The target is primosomal replication protein N from Sutterella: MNLIEISGTLTSKEEVRYTPAGIPVFEGVFHHRSELTEANRIRKLEYDFPAIAFGALAESLNKAQMGQDVNIRGFLAPRSMKSSKLIVHITELN

The starting design is an 88-residue minibinder: SIEVDVSELDAPLLELFLLWLLVNAEEYLADAKRIGDRELARQLREKTPGYAGEVRRALREGDVKRAAAYAGGFQRFLLRAAAYLEAS

Predicted starting complex, target first:
């Protein structure tokens, strides 16, 4: 199972690019803020995370407004299979 | 390297996963050409349409398990290509 669900605010994005084969690619950065309880302590989480999307979803994200809040569903994988650094691959937005 | 487990993906997710694989294949083909590895470039160019075609055909036929199997094979091929490119 490789499924995540995380909220974020769109803080930066590149214009959607198209590969030579015509595949749209979105790359952006989201800011996450939340509070959770860990070992009976309240932890405040705040950080940026990069995310990528492809196809029609990438085109939809190209129209998203800066500062827009979204709930992201996706999975963790490298941006490319040459890298071991994990990023969020977006599969669904709410 | 990290292999994504595709065995539980449904058809819409497999379509998105295939797009990611295709983007990687295009980037690796460009990398193979850049380093002058003609055999790797040929393999990437020749095998990619076959993998993508089989995934798409299986999805059109509603055969999600077969689509996942071909997508997994495509991923493993690309993981080997990535490891080779990384070593050069």
């Amino acid at each position: 199972m490789n499924l995540i669900e995380i909220s974020g605010t769109l803080t930066s994005k590149e214009e959607v690019r198209y590969t030579p084969a015509g595949i749209p690619v979105f790359e952006g950065v989201f800011h996450h803020r939340s509070e959770l309880t860990e070992a009976n302590r309240i932890r405040k989480l705040e950080y940026d995370f990069p995310a990528i999307a492809f196809g029609a979803l990438a085109e939809s994200l190209n129209k998203a407004q800066m500062g827009q809040d979204v709930n992201i569903r996706g999975f963790l994988a490298p941006r490319s299979m040459k890298s071991s650094k994990l990023i969020v691959h977006i599969t669904e937005l709410n | 390297s990290i292999e994504v487990d595709v065995s539980e993906l449904d058809a819409p997710l497999l379509e998105l996963f295939l797009l990611w694989l295709l983007v990687n294949a295009e980037e690796y083909l460009a990398d193979a050409k850049r380093i002058g590895d003609r055999e790797l470039a040929r393999q990437l160019r020749e095998k990619t349409p076959g993998y993508a075609g089989e995934v798409r055909r299986a999805l059109r036929e509603g055969d999600v398990k077969r689509a996942a199997a071909y997508a997994g094979g495509f991923q493993r091929f690309l993981l080997r290509a990535a490891a080779y490119l990384e070593a050069s």

The site on the target is built largely from strands, which carry the aromatic rings of Phe54 and Phe75 along with Ala77, Pro78 and Thr91. One loop contributes Pro20 and Ala21, and another Arg79, Ser80, Met81 and Lys82. All structures and effects on binding here are a prediction model's presumably reasonable guesses, not measurements.

Each variant is made from the running best and compared with it. At first that is the starting design, which the model cannot place on the target with confidence.

## Variant 1: positions 19 and 22

In the binder's first helix, leucine 19 goes to valine and leucine 22 to glutamine, neither with known contacts. The pair is expected to hurt. Both mutations trim hydrophobic surface, but the placement stays too uncertain to show whether that matters.

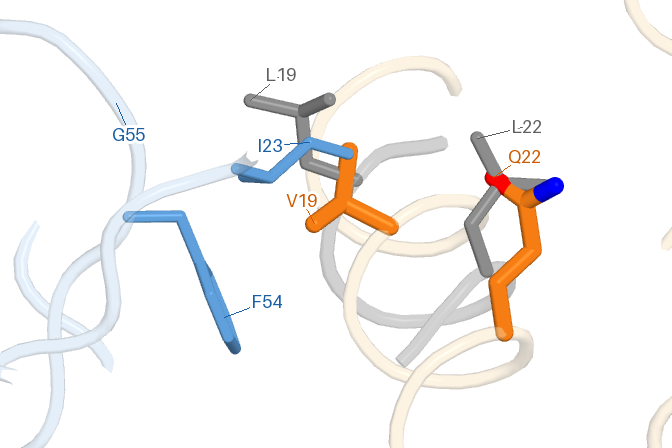
Leucine 19 to valine and leucine 22 to glutamine, with old side chains gray, new ones orange, and target Ile23, Phe54 and Gly55 blue. The close-ups each come from a single predicted structure, whose polar contacts are dashed; the discussion ignores those that don't recur across predictions.

## Variant 2: positions 2 and 19

Two hydrophobic residues become charged: isoleucine 2 to glutamate in the binder's opening loop, and leucine 19 to lysine. This is predicted to be deleterious, again with no reliable interface to explain why.

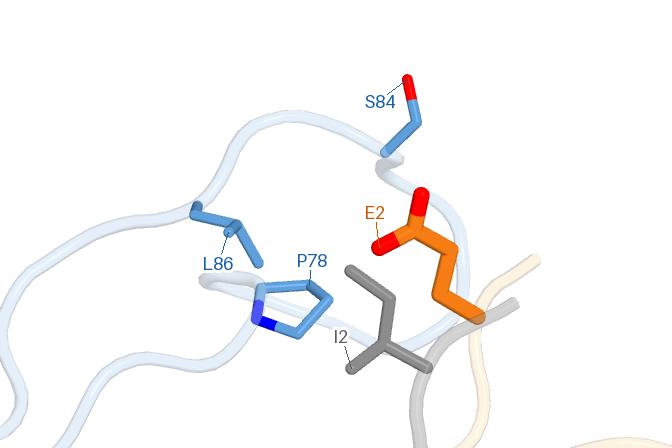
Isoleucine 2 to glutamate, with target Pro78, Ser84 and Leu86.

## Variant 3: positions 24 and 26

Changing asparagine 24 to glutamine and glutamate 26 to proline, both in the first helix, is expected to hurt. The binder still has no settled position. Proline tends to disrupt helices, which may contribute.

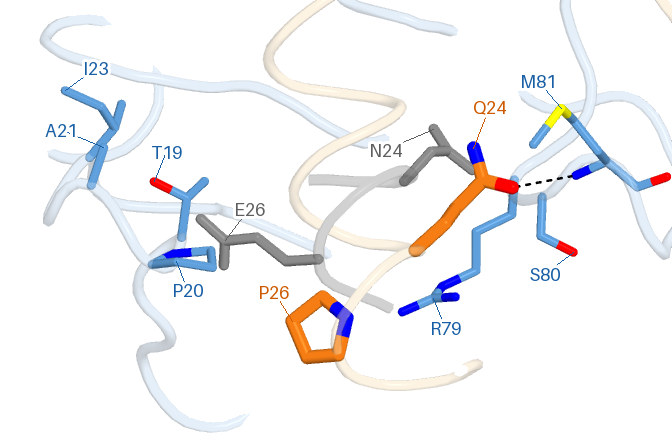
Asparagine 24 to glutamine and glutamate 26 to proline, with target Thr19, Ala21, Ser80 and Met81.

## Variant 4: position 27

Glutamate 27 to aspartate shortens a first-helix side chain while keeping its charge. The mutation is predicted to be deleterious, and the complex is too uncertain to suggest a cause.

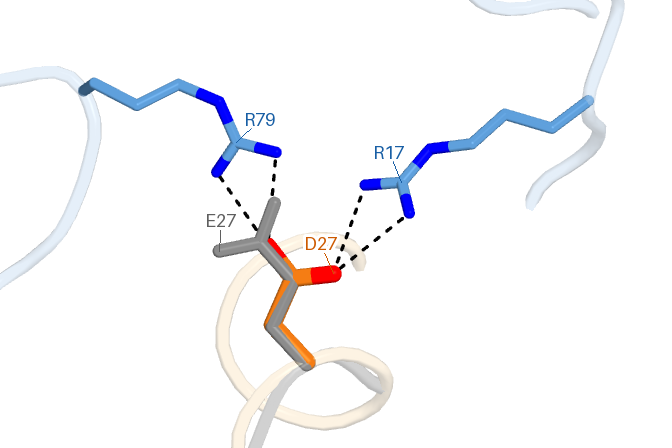
Glutamate 27 to aspartate, with target Arg17 and Arg79 and the old binder overlaid on the new pose.

## Variant 5: position 16

Leucine 16 to glutamine puts an amide in the first helix, where the leucine has no assignable partners. It is expected to help greatly, and this variant becomes the running best.

The binder now has a well-defined position, with its Gln16 hydrogen bonding to the backbone of target Phe54 and resting against target Thr91. Leucine's side chain cannot make that bond, so the amide probably helps fix where the helix lies.

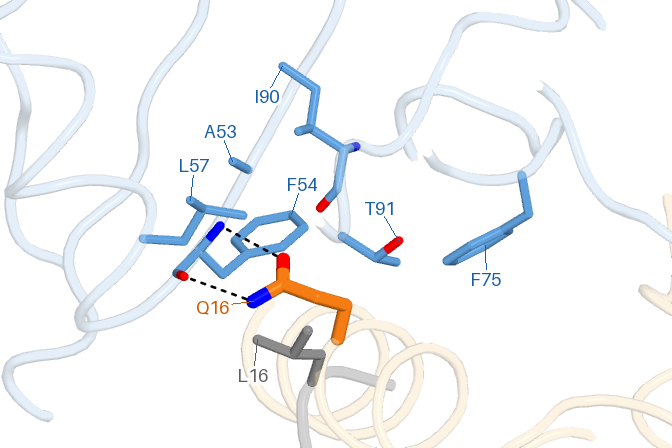
Leucine 16 to glutamine, with target Ala53, Phe54, Phe75 and Thr91.

## Variant 6: position 2

In the opening loop, binder Ile2 nestles against target Pro78, Ser84 and Leu86. Mutating isoleucine 2 to tryptophan is predicted to be deleterious. The ring keeps only target Pro78, and binder Val4 loses target Ala77, suggesting that the bulk unseats the loop.

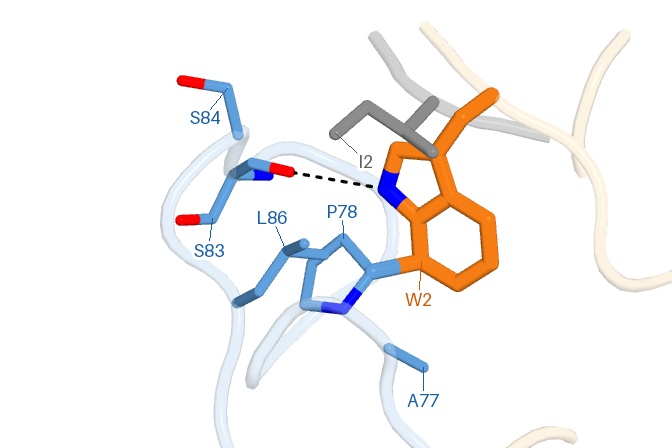
Isoleucine 2 to tryptophan, with target Ala77, Pro78, Ser84 and Leu86.

## Variant 7: position 4

Valine 4 to methionine lengthens the loop residue that touches target Ala77. The change is expected to hurt. Methionine meets target Phe75 instead, and its flexible chain may be a poor substitute for valine's compact fit.

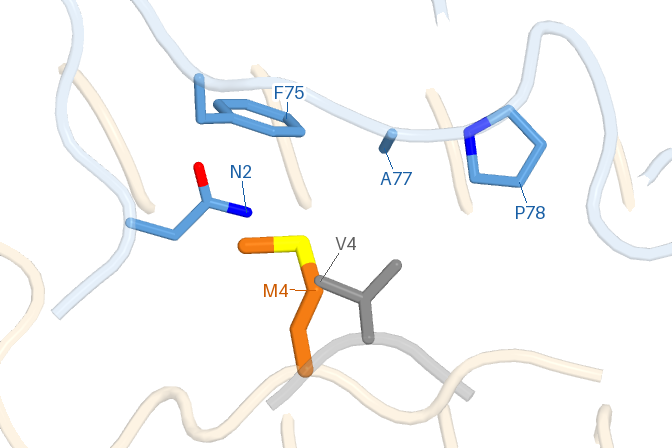
Valine 4 to methionine, with target Phe75 and Ala77.

## Variant 8: positions 16 and 26

This variant takes glutamine 16 to threonine and glutamate 26 to histidine. The glutamine bonds to the backbone of target Phe54, while the glutamate hydrogen bonds to target Thr19 and the backbone of target Ala21.

The pair is predicted to be strongly deleterious, and the binder's placement becomes uncertain. Threonine may be too short to reach, and histidine may be a poor stand-in for a carboxylate. Either could be responsible.

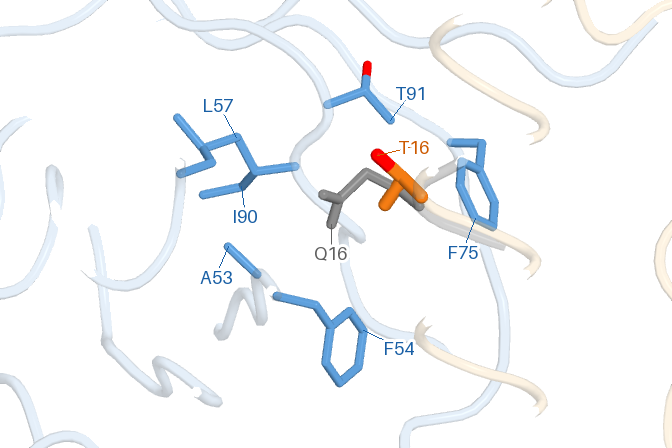
Glutamine 16 to threonine, with target Phe54, Phe75 and Thr91.

## Variant 9: position 20

From the first helix, binder Trp20 touches target Phe54, Ala77, Pro78, Ser80, Met81 and His89, and hydrogen bonds to the backbone of target Arg79. Tryptophan 20 to aspartate is expected to hurt badly. No dependable complex remains, probably because a small, charged side chain can neither fill that space nor donate the ring's hydrogen bond.

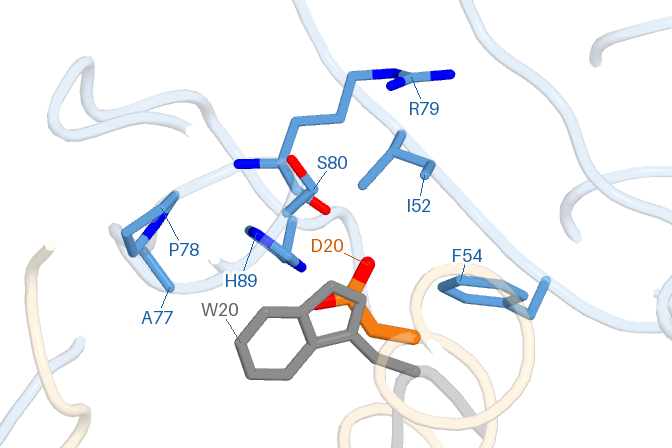
Tryptophan 20 to aspartate, with target Phe54, Pro78, Arg79 and His89.

## Variant 10: positions 21 and 24

Leucine 21 to tryptophan and asparagine 24 to isoleucine alter first-helix residues that lie against target Met81, the asparagine also bonding to its backbone. Together they are predicted to be deleterious.

The tryptophan keeps Met81, but the isoleucine shifts to target Ser80 and lacks the hydrogen bond. Binder Glu27 gains a salt bridge to target Arg17, while the opening loop loses contacts with target Ala77 and Ser84. The binder seems to trade away more than it gains.

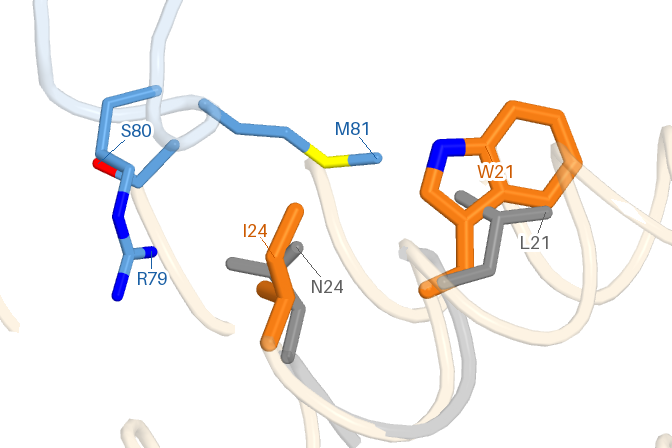
Leucine 21 to tryptophan and asparagine 24 to isoleucine, with target Arg79, Ser80 and Met81.

## Variant 11: position 19

Binder Leu19 leans on target Phe54. Enlarging leucine 19 to tryptophan is expected to hurt. The ring reaches target Ile23 as well as Phe54, but binder Val4 leaves target Ala77, so accommodating it may disturb the fit elsewhere.

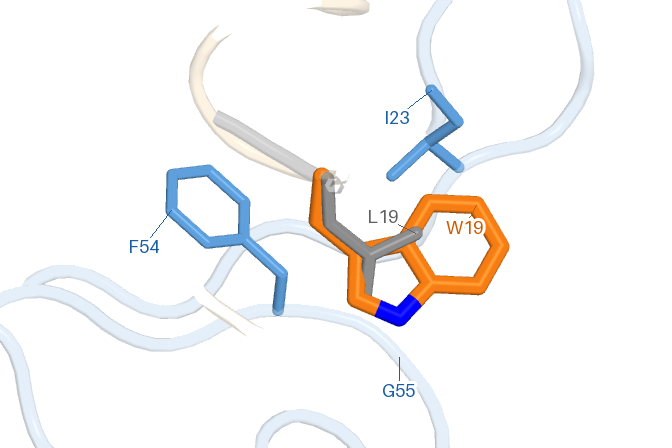
Leucine 19 to tryptophan, with target Ile23, Phe54 and Gly55.

## Variant 12: positions 9 and 45

Leucine 9 to phenylalanine changes a loop residue that only grazes target Asn2. It comes with arginine 45 to glutamate, at a second-helix position with no lasting target contact. The combination is predicted to be strongly beneficial, and both mutations join Gln16 in the running best.

Binder Phe9 lies against target Asn2 and Phe75, while binder Glu45 finds no steady partner on the target. Aromatic packing is the visible explanation, though the charge reversal could also contribute.

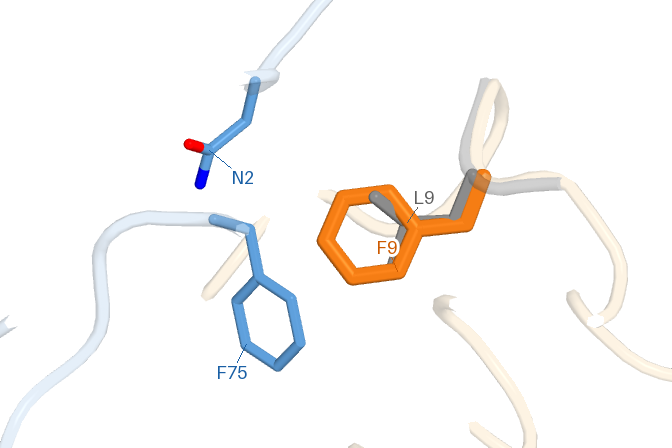
Leucine 9 to phenylalanine, with target Asn2 and Phe75.

## Variant 13: positions 9 and 12

Phenylalanine 9 to asparagine replaces the ring on target Asn2 and Phe75, and proline 12 to histidine replaces a first-helix residue that brushes target Thr91. This is expected to hurt.

The histidine hydrogen bonds to target Glu92, but the asparagine makes no stable contact, and binder Leu13 and Leu21 lose target Leu3 and Met81, respectively. The lost packing likely outweighs the new bond.

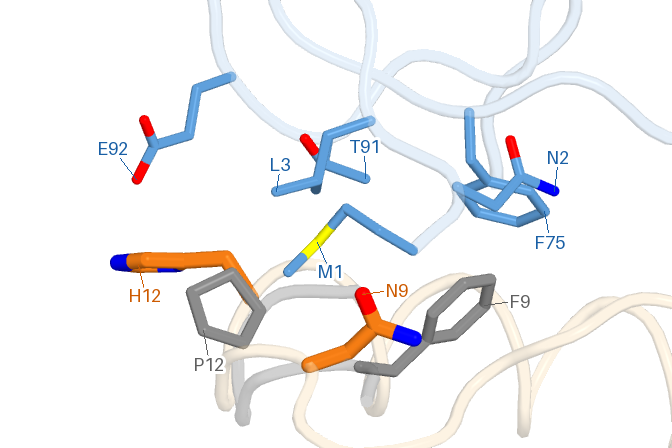
Phenylalanine 9 to asparagine and proline 12 to histidine, with target Asn2, Phe75, Thr91 and Glu92.

## Variant 14: positions 4 and 24

Valine 4, on target Ala77, goes to phenylalanine, and asparagine 24, bonded to the backbone of target Met81, goes to tryptophan. The result is predicted to be highly deleterious.

The phenylalanine keeps Ala77, and the tryptophan covers target Ser80 and Met81 without the hydrogen bond. Binder Phe9 also loses target Phe75, and binder Arg34 comes close to the similarly charged target Lys82. The added bulk may force a poorer seating.

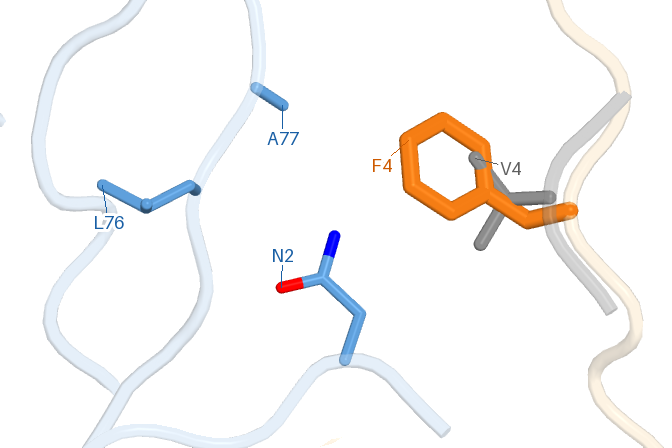
Valine 4 to phenylalanine, with target Asn2, Leu76 and Ala77 and the old binder overlaid on the new pose.

## Variant 15: positions 21 and 26

Binder Leu21 touches target Met81, and binder Glu26 bonds to target Thr19 and Ala21. Taking leucine 21 to methionine and glutamate 26 to leucine is expected to hurt severely. The model can no longer place the binder reliably. Losing the carboxylate's hydrogen bonds is a plausible cause, although the methionine may share the blame.

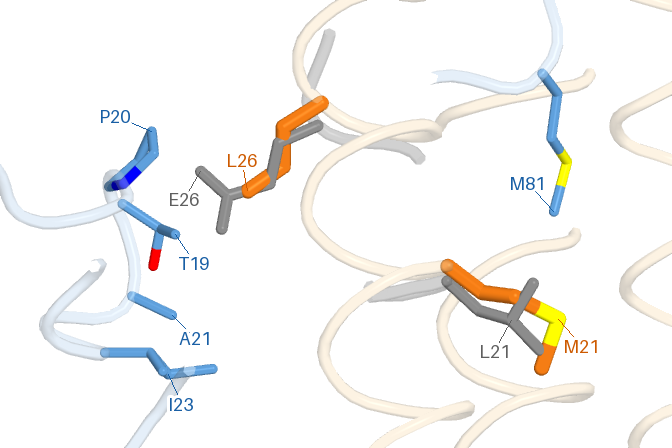
Leucine 21 to methionine and glutamate 26 to leucine, with target Thr19, Ala21 and Met81.

## Variant 16: positions 19 and 31

Leucine 19 to aspartate alters a contact with target Phe54. Farther along the helix, aspartate 31 to glutamate lengthens the salt-bridge partner of target Lys82. The pair is predicted to be strongly deleterious.

The salt bridge survives, and binder Asp19 sits against target Ile23 and Phe54, where a charge is probably costly to bury. Binder Gln16 also loses its bond to the target backbone, and new contacts with target Arg17 and Met81 apparently cannot compensate.

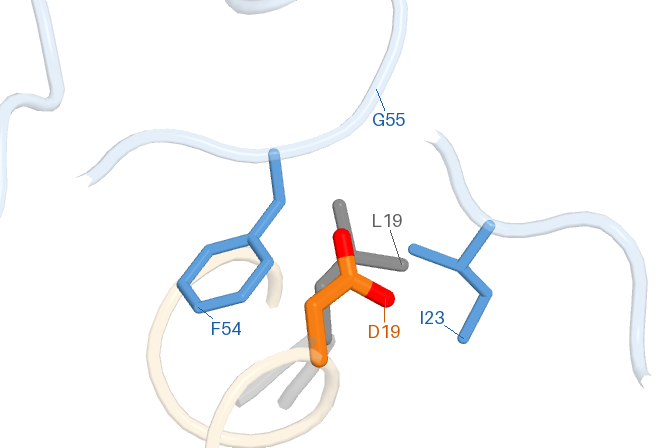
Leucine 19 to aspartate, with target Ile23, Phe54 and Gly55.

## Variant 17: positions 8 and 24

Glutamate 8, a loop residue touching target Met1, goes to histidine, while asparagine 24, bonded to target Met81, goes to phenylalanine. These mutations are expected to hurt a great deal.

The histidine keeps Met1. The phenylalanine spreads over target Arg79, Ser80 and Met81 but cannot make the backbone bond, and binder Val4, Leu13 and Trp20 each lose some packing. A small polar residue seems better suited to this target loop, though the histidine's effect is not separated out.

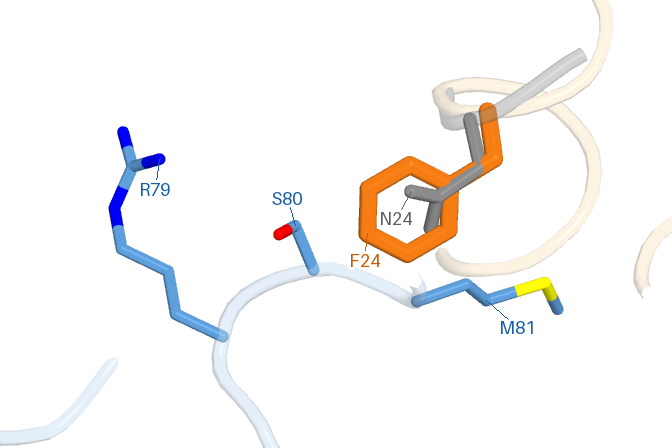
Asparagine 24 to phenylalanine, with target Arg79, Ser80 and Met81.

## Variant 18: positions 19 and 26

Leucine 19 to tyrosine changes the residue on target Phe54, and glutamate 26 to isoleucine changes the one bonded to target Thr19 and Ala21. This is predicted to be highly deleterious, leaving the binder without a clear position. Extra bulk at 19, missing hydrogen bonds at 26, or both could explain it.

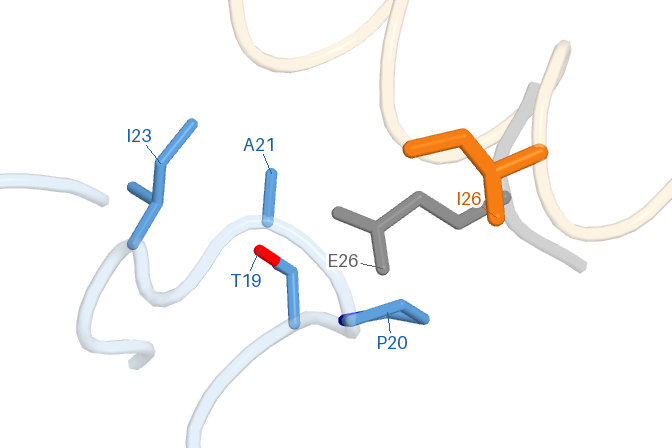
Glutamate 26 to isoleucine, with target Thr19, Pro20, Ala21 and Ile23.

## Variant 19: positions 13 and 82

Leucine 13 to alanine shrinks a first-helix residue touching target Leu3, Phe75 and Thr91. Alanine 82 to leucine enlarges a third-helix residue with no regular target contact. The pair is expected to help, and both are carried forward.

Binder Ala13 keeps only target Phe75, and binder Leu82 reaches target Lys82. Binder Asp10 gains a salt bridge to target Arg73, while binder Pro12 settles against target Glu92. The alanine may let its neighbours approach more closely as the leucine extends the interface, but neither is tested alone.

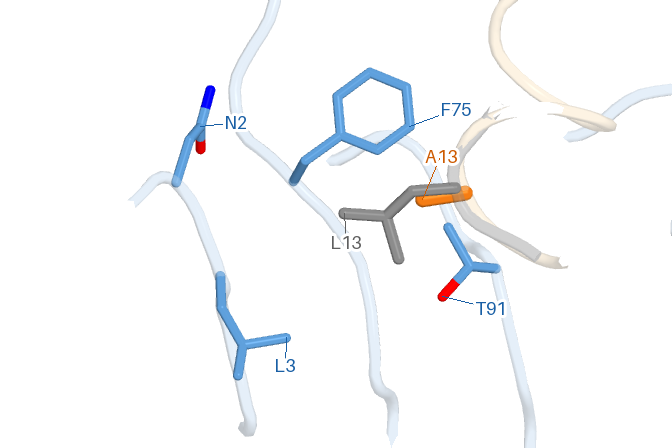
Leucine 13 to alanine, with target Asn2, Leu3, Phe75 and Thr91.

## What this target wants

The best design overall is variant 19: SIEVDVSEFDAPALEQFLLWLLVNAEEYLADAKRIGDRELARQLEEKTPGYAGEVRRALREGDVKRAAAYAGGFQRFLLRALAYLEAS

It differs from the start at Phe9, Ala13, Gln16, Glu45 and Leu82. Together these mutations are predicted to be strongly beneficial, and the modelled interface is confident.

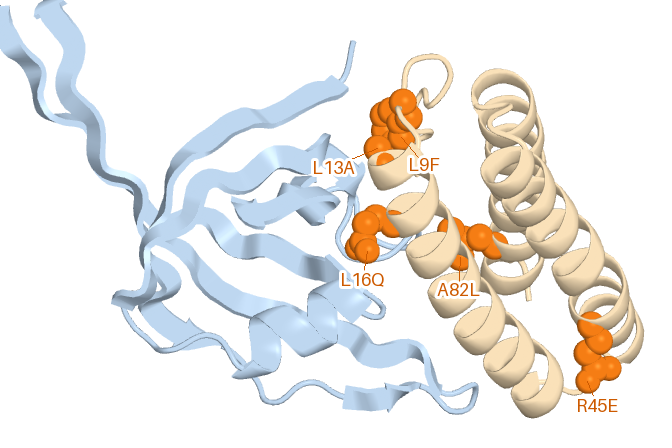
The final complex, with the target pale blue, the binder pale orange and the side chains that differ from the start as orange spheres.

The predictions favor a binder helix that combines close packing with hydrogen bonds to the target's backbone. The clearest evidence, from single mutations, supports glutamine at binder position 16, bonding to target Phe54, and tryptophan at 20, filling the space between that residue and the target's Arg79 loop. Asparagine at 24 and glutamate at 26 appear to add polar anchors at target Met81 and at target Thr19 and Ala21. Every replacement of either fares worse, though always alongside a second mutation.

Around those anchors, the predictions favor moderate hydrophobic side chains on the binder: isoleucine at 2, valine at 4 and leucine at 19. Paired mutations also support an aromatic ring at 9 against target Phe75, and a small residue at 13 together with leucine at 82.

What they disfavor is extra bulk at binder positions 2, 4, 19 and 24, charge at 19 or 20, and giving up a hydrogen bond to the target's backbone in exchange for more hydrophobic surface.